Tuning a nanobody against transaldolase

The target is transaldolase, a sugar-rearranging enzyme of the pentose phosphate pathway. The site is a patch of loops, helices and strands that mixes prolines, exposed backbone and charged side chains.

Target sequence: MQFTNQATIEIYADGADINDMREMAKLPEVTGFTTNPSLMKRAGVTNYLAFAKQVVAEFPSMPVSFEVFTQDPDQIKEEATILSSLGPNVYVKVPILSLDGQPNINLLRELSNQGIKLNVTAITTKEQVRWALDALNPEVPAIVSLFVGRVADTGVDPTSFVICSSAMSYRYPNVKLLWASTREVDNIRQAEQSGLDIITVPPTILQKWLSRRDMTPADVALDTVRGFEEDIQALGFSILDDVADPVK

Starting nanobody: QVQLQESGGGLVAAGGSLRLSCAASGNIDSINTMGWYRQAPGKERELVASIGIFGGTNYADSVKGRFTISRDNAKNTVYLAMASLKPEDTAVYYCAAAAVDKKRRRRRRPDENYYWGQGTQVTVSS

Backbone model:
Amino acid sequence: MQFTNQATIEIYADGADINDMREMAKLPEVTGFTTNPSLMKRAGVTNYLAFAKQVVAEFPSMPVSFEVFTQDPDQIKEEATILSSLGPNVYVKVPILSLDGQPNINLLRELSNQGIKLNVTAITTKEQVRWALDALNPEVPAIVSLFVGRVADTGVDPTSFVICSSAMSYRYPNVKLLWASTREVDNIRQAEQSGLDIITVPPTILQKWLSRRDMTPADVALDTVRGFEEDIQALGFSILDDVADPVK
Amino acid sequence: QVQLQESGGGLVAAGGSLRLSCAASGNIDSINTMGWYRQAPGKERELVASIGIFGGTNYADSVKGRFTISRDNAKNTVYLAMASLKPEDTAVYYCAAAAVDKKRRRRRRPDENYYWGQGTQVTVSS
């Protein structure tokens, strides 16, 4: 029986390699893309605007998020206009804080009031979520990206942050909350159960999910034992051979 | 599903004018940004003009002062008035929109979808 339990959460692929993006776009589960500077560096991107134009040309029916690079508000406005103009599916990523730690609230409000669809990023506190929600024009679609893995990296349980953020977003029907900094496959389940709208998943975690999603936890034990056997065979030494041959 | 249909393209002499229109049809709940994009042979698709849900406009530098975008929200239609046309304006012009379909939702939030028309040829002869 094909159960109609479709995930209520959208899954975006997090990447900057055009070949990886082509493969991920073949997956019916993947409905959008996000990029970031670290992924672009790793992928060897050398011309950002050319890359962004290529992405929009190849994926015109999927939401895609591109980050602004500068820190000066006037330059950020120029970058956001250029990126937004690439297609109706573009969200412009702008961090919640400037480099000096001040909230980008006025910048976000100005851009959103111009009709630019924003992806407000690097949010790690409930107060920052409130700042973003208050700044955004309620008639303009937007994404608010919670850097949940970054919160968890401090040893703080992010559950309150995520659940409270979901509750705050109730009054903002044009805002989607996104789980970012995805660290493991189980984050997909956690994000959905918390009431978030989107999770962005890096390629390695997405591949892990696809290869294991039909396995039970019990199946994982056998798969693990088989993997150990392959590793042991590759090592080229053994306990019993070492006992029989005292040369160590 | 939402469909976009362009009309108004054709052949025109340099210095001439054309008016493109694009009607959105189908089971539409709302339409956000609408715009016109163009693609000349061997070149990448580029923005010509966009108009937001609040009427704010954005124009490519190459068309500022010559082209005017407008929308009629009651008809779900966007227009591009093109004046002082140049041979460099020759391209296929595509209508694009971000819109929410009225169909039943499977997610907590409305799903915005992105639509492109099939394109209309504009040819400007010297």

All structures and binding effects here are computed, not measured, and may be mistaken. Residues are numbered sequentially along each chain, not by an antibody scheme. Each step mutates the nanobody, or binder, starting from the running best.

The first step changes arginine 109 to glutamine in CDR3, and predicted binding is reduced. The arginine forms a salt bridge with the target's Asp197 and hydrogen bonds to Ser169 and nearby backbone. Glutamine is shorter and neutral, so it cannot supply the charge pairing, although the variant's placement is too uncertain to show its contacts. The starting design remains the running best.

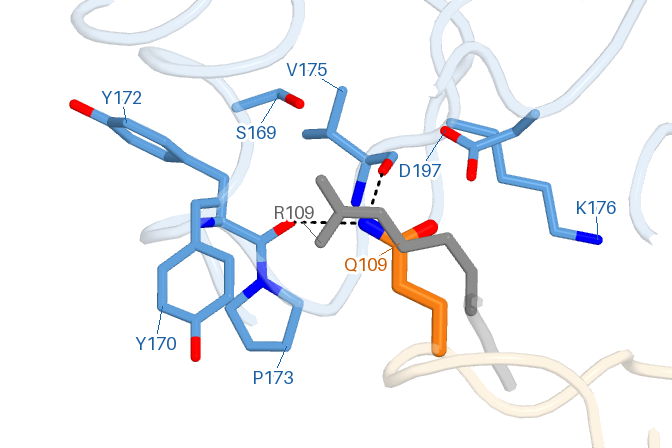
Arginine 109 to glutamine near the target's Ser169, Lys176 and Asp197, with the old side chain gray, the new one orange and target residues blue. In every panel, a dashed line is a polar contact in that particular model; the text follows the consensus of the predictions, so the two can differ.

Changing asparagine 32 to aspartate in CDR1 also ranks lower, and is dropped. The asparagine rests against the target's Pro141. Aspartate keeps the shape but adds a negative charge, which may be unwelcome near the target's Glu139. No reliable pose is available to check this.

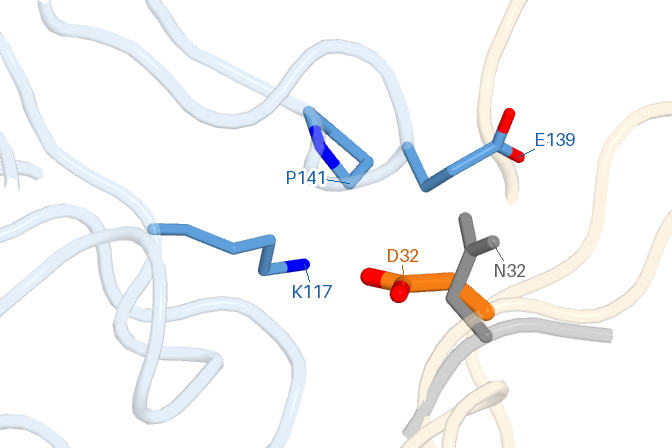
Asparagine 32 to aspartate, with the target's Lys117, Glu139 and Pro141.

With tyrosine 114 to alanine in CDR3, the modelled interaction gets weaker. The tyrosine ring lies across the target's Ser61, Met62, Pro63, Pro88 and Asn89. The variant cannot be placed with confidence, but a methyl group is unlikely to cover so broad a surface. Tyrosine stays.

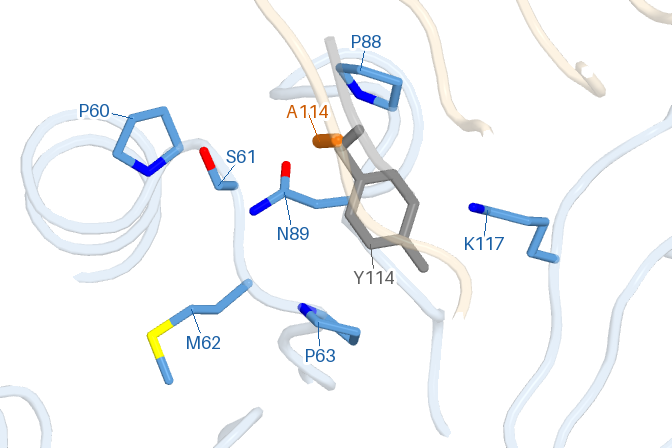
Tyrosine 114 to alanine beside the target's Pro60 to Pro63, Pro88 and Asn89.

The next step pairs phenylalanine 54 to leucine in CDR2 with alanine 98 to leucine in CDR3, and is predicted to destabilize the complex. The phenylalanine sits against the target's Asn137, Glu139 and Val140, while the alanine grazes Pro88 and Lys117. Lost ring contact or crowding could be responsible, but the new pose is uncertain and the effects cannot be separated. Neither mutation is kept.

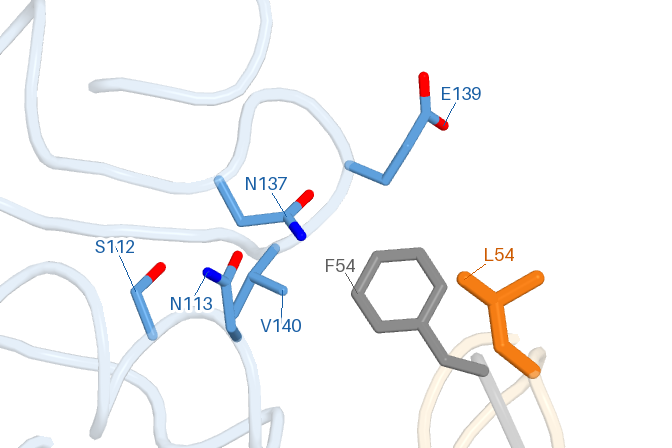
Phenylalanine 54 to leucine, overlaid on the earlier pose near the target's Asn137, Glu139 and Val140.

Mutating glycine 52 to phenylalanine in CDR2 improves predicted binding. Glycine makes no consistent contact, whereas the new ring lies against the target's Gln114 and Gly115. A target glycine leaves its backbone accessible to a flat ring, and this added contact apparently outweighs the loss of a hydrogen bond from the binder's Trp116 to the target's Pro60 backbone. This becomes the running best.

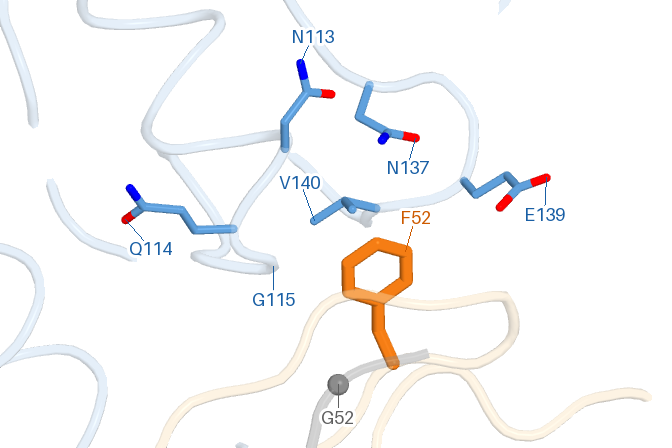
Glycine 52 to phenylalanine, with the target's Asn113, Gln114 and Gly115.

Proline 110 to tyrosine, in CDR3, is predicted to bind more tightly and is carried forward. Proline only brushes the target's Lys176. Tyrosine hydrogen bonds to the target's Tyr91 and nestles against Pro141 and Asn174 through Lys176, while its backbone bonds to that of Pro173. Unlike proline, it offers a backbone NH as well as a ring and hydroxyl. The binder's Arg107 and Arg109 give up some contact, evidently a tolerable cost.

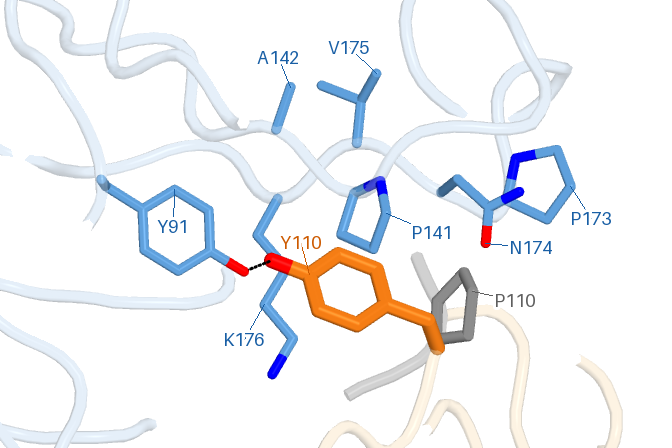
Proline 110 to tyrosine, with the old binder overlaid on the new pose beside the target's Tyr91, Pro141 and Pro173 to Lys176.

Asparagine 32 to proline weakens the modelled interaction. In the running best the asparagine now leans on the target's Lys117, whereas proline meets Pro141. Proline restricts the backbone and cannot donate a hydrogen bond, either of which may matter, but the contacts give no clear answer. Asparagine is retained.

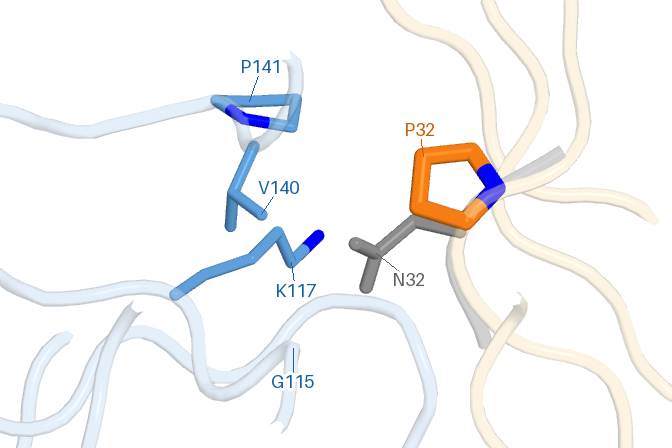
Asparagine 32 to proline between the target's Lys117 and Pro141.

Two CDR3 mutations, alanine 97 to glycine and tyrosine 114 to leucine, together rank far lower and are discarded. Position 97 skims the target's Pro88 before and after. Leucine keeps much of the tyrosine's footprint but no longer reaches the target's Pro63. Poorer coverage and a more flexible loop are both plausible causes.

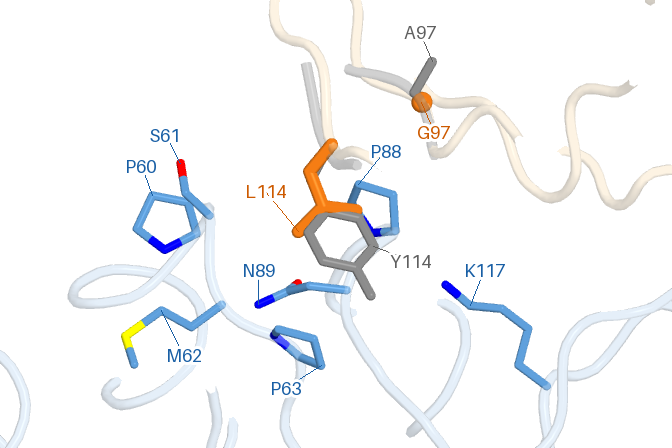
Tyrosine 114 to leucine and alanine 97 to glycine, near the target's Ser61, Met62, Pro63 and Pro88.

Predicted binding is reduced when serine 50 to threonine is combined with phenylalanine 52 to proline, both in CDR2. Serine and threonine each hydrogen bond to the target's Ser85, threonine through the target backbone. The phenylalanine, here spanning the target's Ser84, Gly115 and Ile116, gives way to a proline that meets only Gly115. That smaller footprint is the likelier cause, though it is not tested alone. The running best stands.

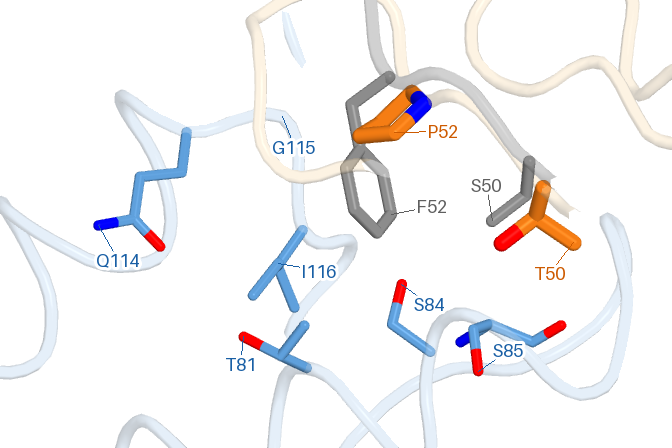
Phenylalanine 52 to proline and serine 50 to threonine, with the target's Ser84, Ser85, Gly115 and Ile116.

The next step combines phenylalanine 54 to leucine and glycine 56 to serine in CDR2 with lysine 102 to arginine and lysine 103 to arginine in CDR3. It is predicted to stabilize the complex, and all four are kept. Leucine rests on the target's Glu139, where phenylalanine touched Asn113, Gly115, Asn137 and Val140. The binder's Ser56 comes within light reach of the target's Asn113 to Gly115, and Arg102 approaches the target's Glu139 and Asn174. Position 103 loses its contact with the target's Pro173. These contacts do not clearly explain the gain, but leucine at 54 is evidently acceptable in this setting.

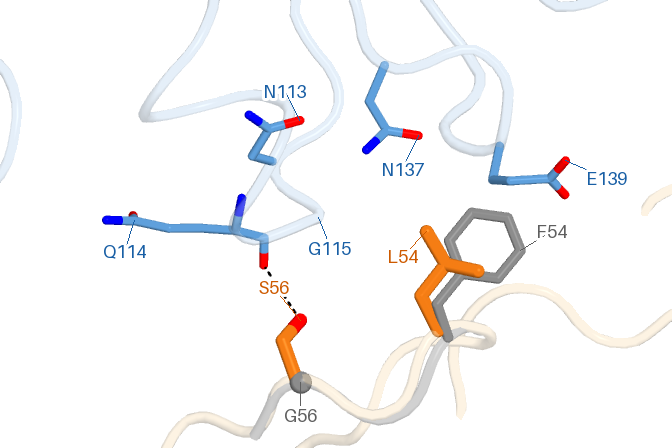
Phenylalanine 54 to leucine and glycine 56 to serine, with the old binder overlaid on the new pose near the target's Asn113 to Gly115 and Glu139.

Asparagine 32 to histidine leaves predicted binding essentially unchanged. Asparagine lies against the target's Pro141, and histidine adds contact with Lys117 and Val140 and a hydrogen bond to the Gly115 backbone. A fuller set of contacts need not bring a net gain, and the running best keeps asparagine.

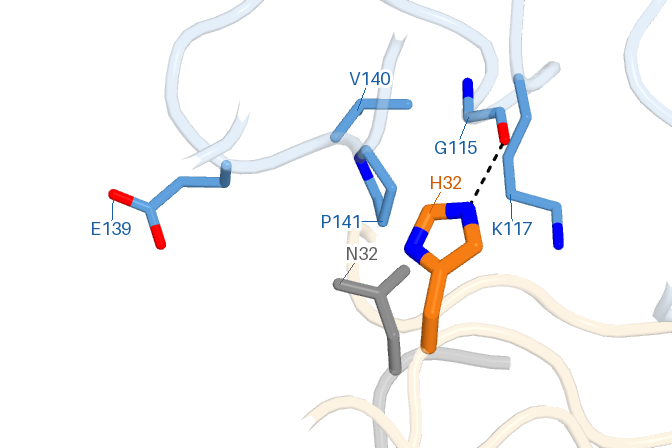
Asparagine 32 to histidine among the target's Gly115, Lys117, Val140 and Pro141.

With arginine 109 to tryptophan and tyrosine 114 to phenylalanine, the modelled interaction gets much weaker, and the pair is dropped. Phenylalanine preserves the tyrosine's contacts. Tryptophan lies against the target's Gly195 and Asp197, but loses the salt bridge and the hydrogen bonds to Ser169 and the Val175 backbone. The binder's Asp111 also ends up near the target's like-charged Glu10. The contacts point toward position 109 without isolating it.

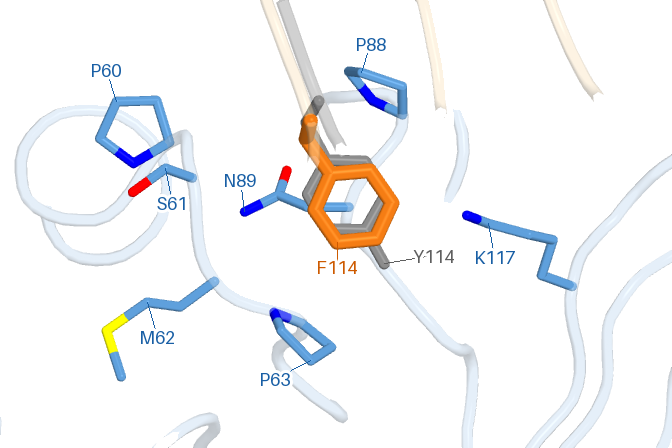
Tyrosine 114 to phenylalanine against the target's Ser61 to Pro63, Pro88 and Asn89.

Tyrosine 110 to leucine sharply reduces predicted binding, so tyrosine stays. Leucine has only glancing contact with the target's Pro173, Asn174 and Lys176, losing the Tyr91 hydrogen bond and the close fit against Pro141. The binder's Asp111 again approaches the target's Glu10. Since leucine also has a backbone NH, tyrosine's advantage probably depends on its ring and hydroxyl.

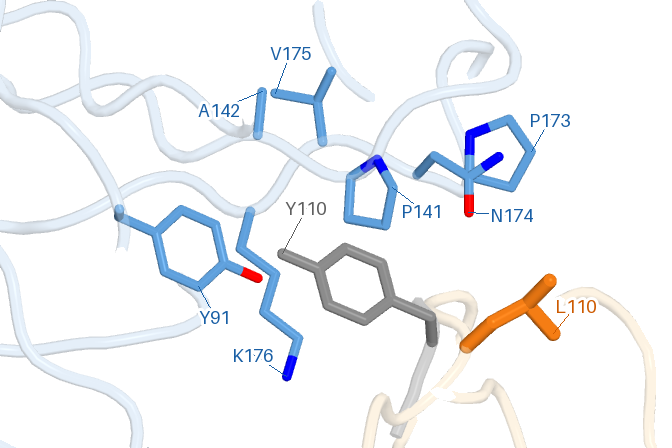
Tyrosine 110 to leucine, with the target's Tyr91, Pro141, Asn174 and Lys176.

A variant carrying asparagine 58 to tyrosine in CDR2 and arginine 109 to leucine is predicted to bind far more weakly, and is set aside. The asparagine only grazes the target's Thr81, while the arginine pairs with Asp197. No dependable pose emerges. Leucine can supply neither charge nor side-chain hydrogen bonds, which fits the other replacements at 109, though the new tyrosine may contribute.

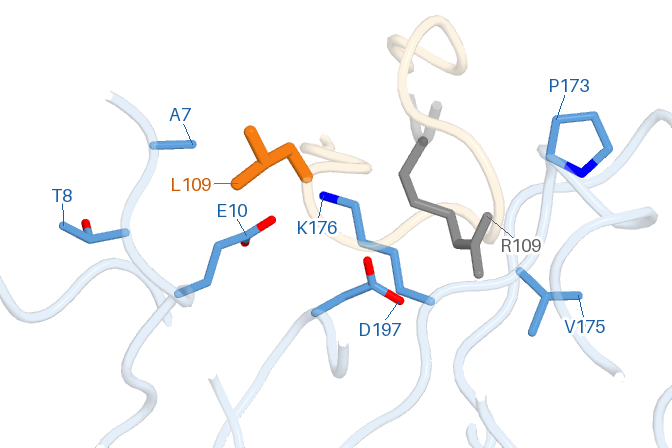
Arginine 109 to leucine, overlaid on the earlier pose near the target's Val175, Lys176 and Asp197.

Threonine 33 to glutamate in CDR1, together with arginine 106 to serine in CDR3, ranks higher and becomes the running best. Threonine has no stable contact, whereas glutamate forms a salt bridge with the target's Lys117. Position 106 remains peripheral, brushing the target's Thr8 instead of Gln6 and Ala7. The binder's framework residues Tyr37, Glu44 and Leu47 gain contacts with the target's Pro88, Lys53 and Ser85 respectively, while a few loop contacts fade. The salt bridge is an appealing explanation, but the credit belongs to the pair.

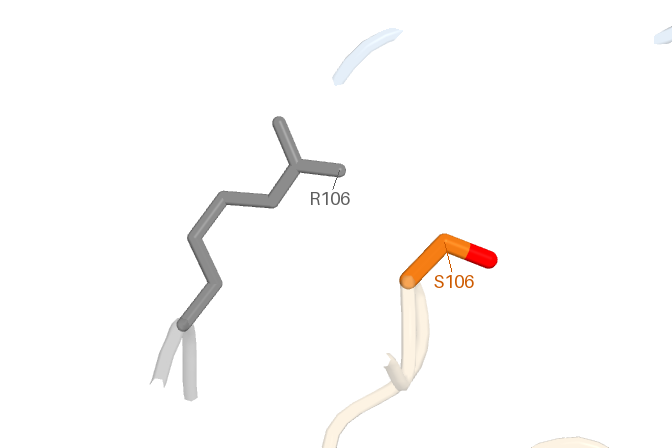
Arginine 106 to serine, with the old binder overlaid on the new pose and no target residue near enough to draw.

Another step changes phenylalanine 52 to valine, leucine 54 to valine and threonine 57 to valine in CDR2, plus arginine 107 to histidine in CDR3. Predicted binding is reduced, and none is kept. The ring at 52, now spanning the target's Gly115, Lys117 and Glu139 to Pro141, is replaced by slight contact. Position 54 loses its backbone hydrogen bond to the target's Glu139, 57 loses its faint contacts, and 107 leaves the target's Glu10. The pose shifts and the binder's Glu33 loses its salt bridge, so the cost may be widely shared.

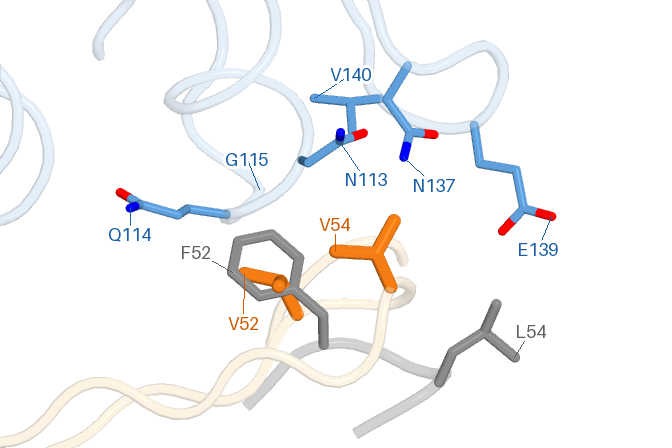
Phenylalanine 52 to valine and leucine 54 to valine, with the old binder overlaid on the new pose near the target's Gln114, Gly115 and Glu139.

Asparagine 32 to leucine is predicted to destabilize the complex greatly, and is rejected. Asparagine now hydrogen bonds to the backbone of the target's Glu139. Leucine is similar in size but nonpolar, and merely skims the target's Pro141 and Asn174. The binder's Arg102 also loses its hydrogen bonds to the target's Pro173 and Asn174, suggesting that the disturbance spreads to CDR3.

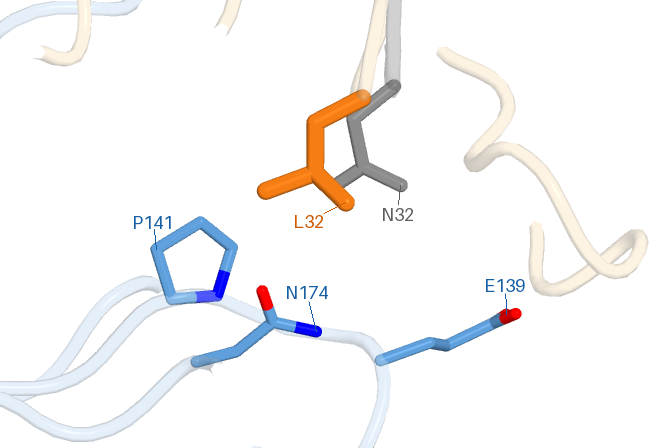
Asparagine 32 to leucine near the target's Glu139, Pro141 and Asn174.

The overall best design carries Glu33, Phe52, Leu54, Ser56, Arg102, Arg103, Ser106 and Tyr110. It ranks far higher than the start, and its interface is predicted with confidence.

Final nanobody: QVQLQESGGGLVAAGGSLRLSCAASGNIDSINEMGWYRQAPGKERELVASIFILGSTNYADSVKGRFTISRDNAKNTVYLAMASLKPEDTAVYYCAAAAVDRRRRSRRRYDENYYWGQGTQVTVSS

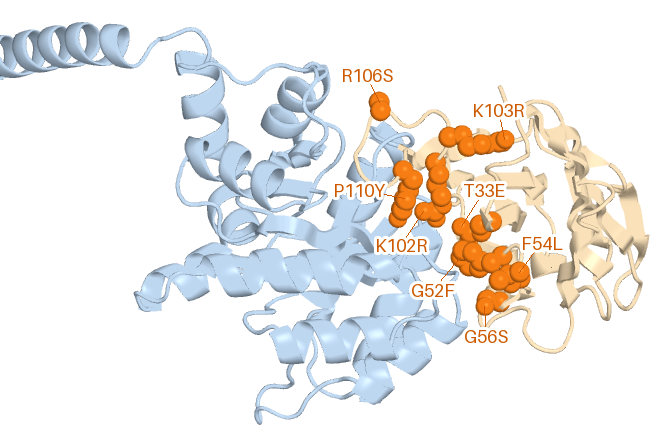
The final complex, with the target pale blue, the binder pale orange and side chains that differ from the start as orange spheres.

For this target, the predictions favor aromatic rings at three binder positions: phenylalanine at 52 over the target's Gly115 and its surroundings, tyrosine at 110 beside Asn174 and Lys176, and tyrosine at 114 against Ser61 and Pro88. They also favor arginine at 109, whose charge and hydrogen bond donors suit the target's Asp197 and Ser169. Position 32 does best with a neutral hydrogen bond donor, asparagine or histidine.

Around these, the final model pairs the binder's Glu33, Glu44 and Glu112 with the target's Lys117, Lys53 and Lys176 respectively. The binder's Leu54 and Ser56 engage the target's Glu139, and Arg102 bonds to the target's Pro173 and Asn174, though none of these residues is tested alone. The predictions argue against aspartate, proline or leucine at 32, against neutral replacements at 109, and against trading the rings at 52, 110 and 114 for smaller aliphatic side chains.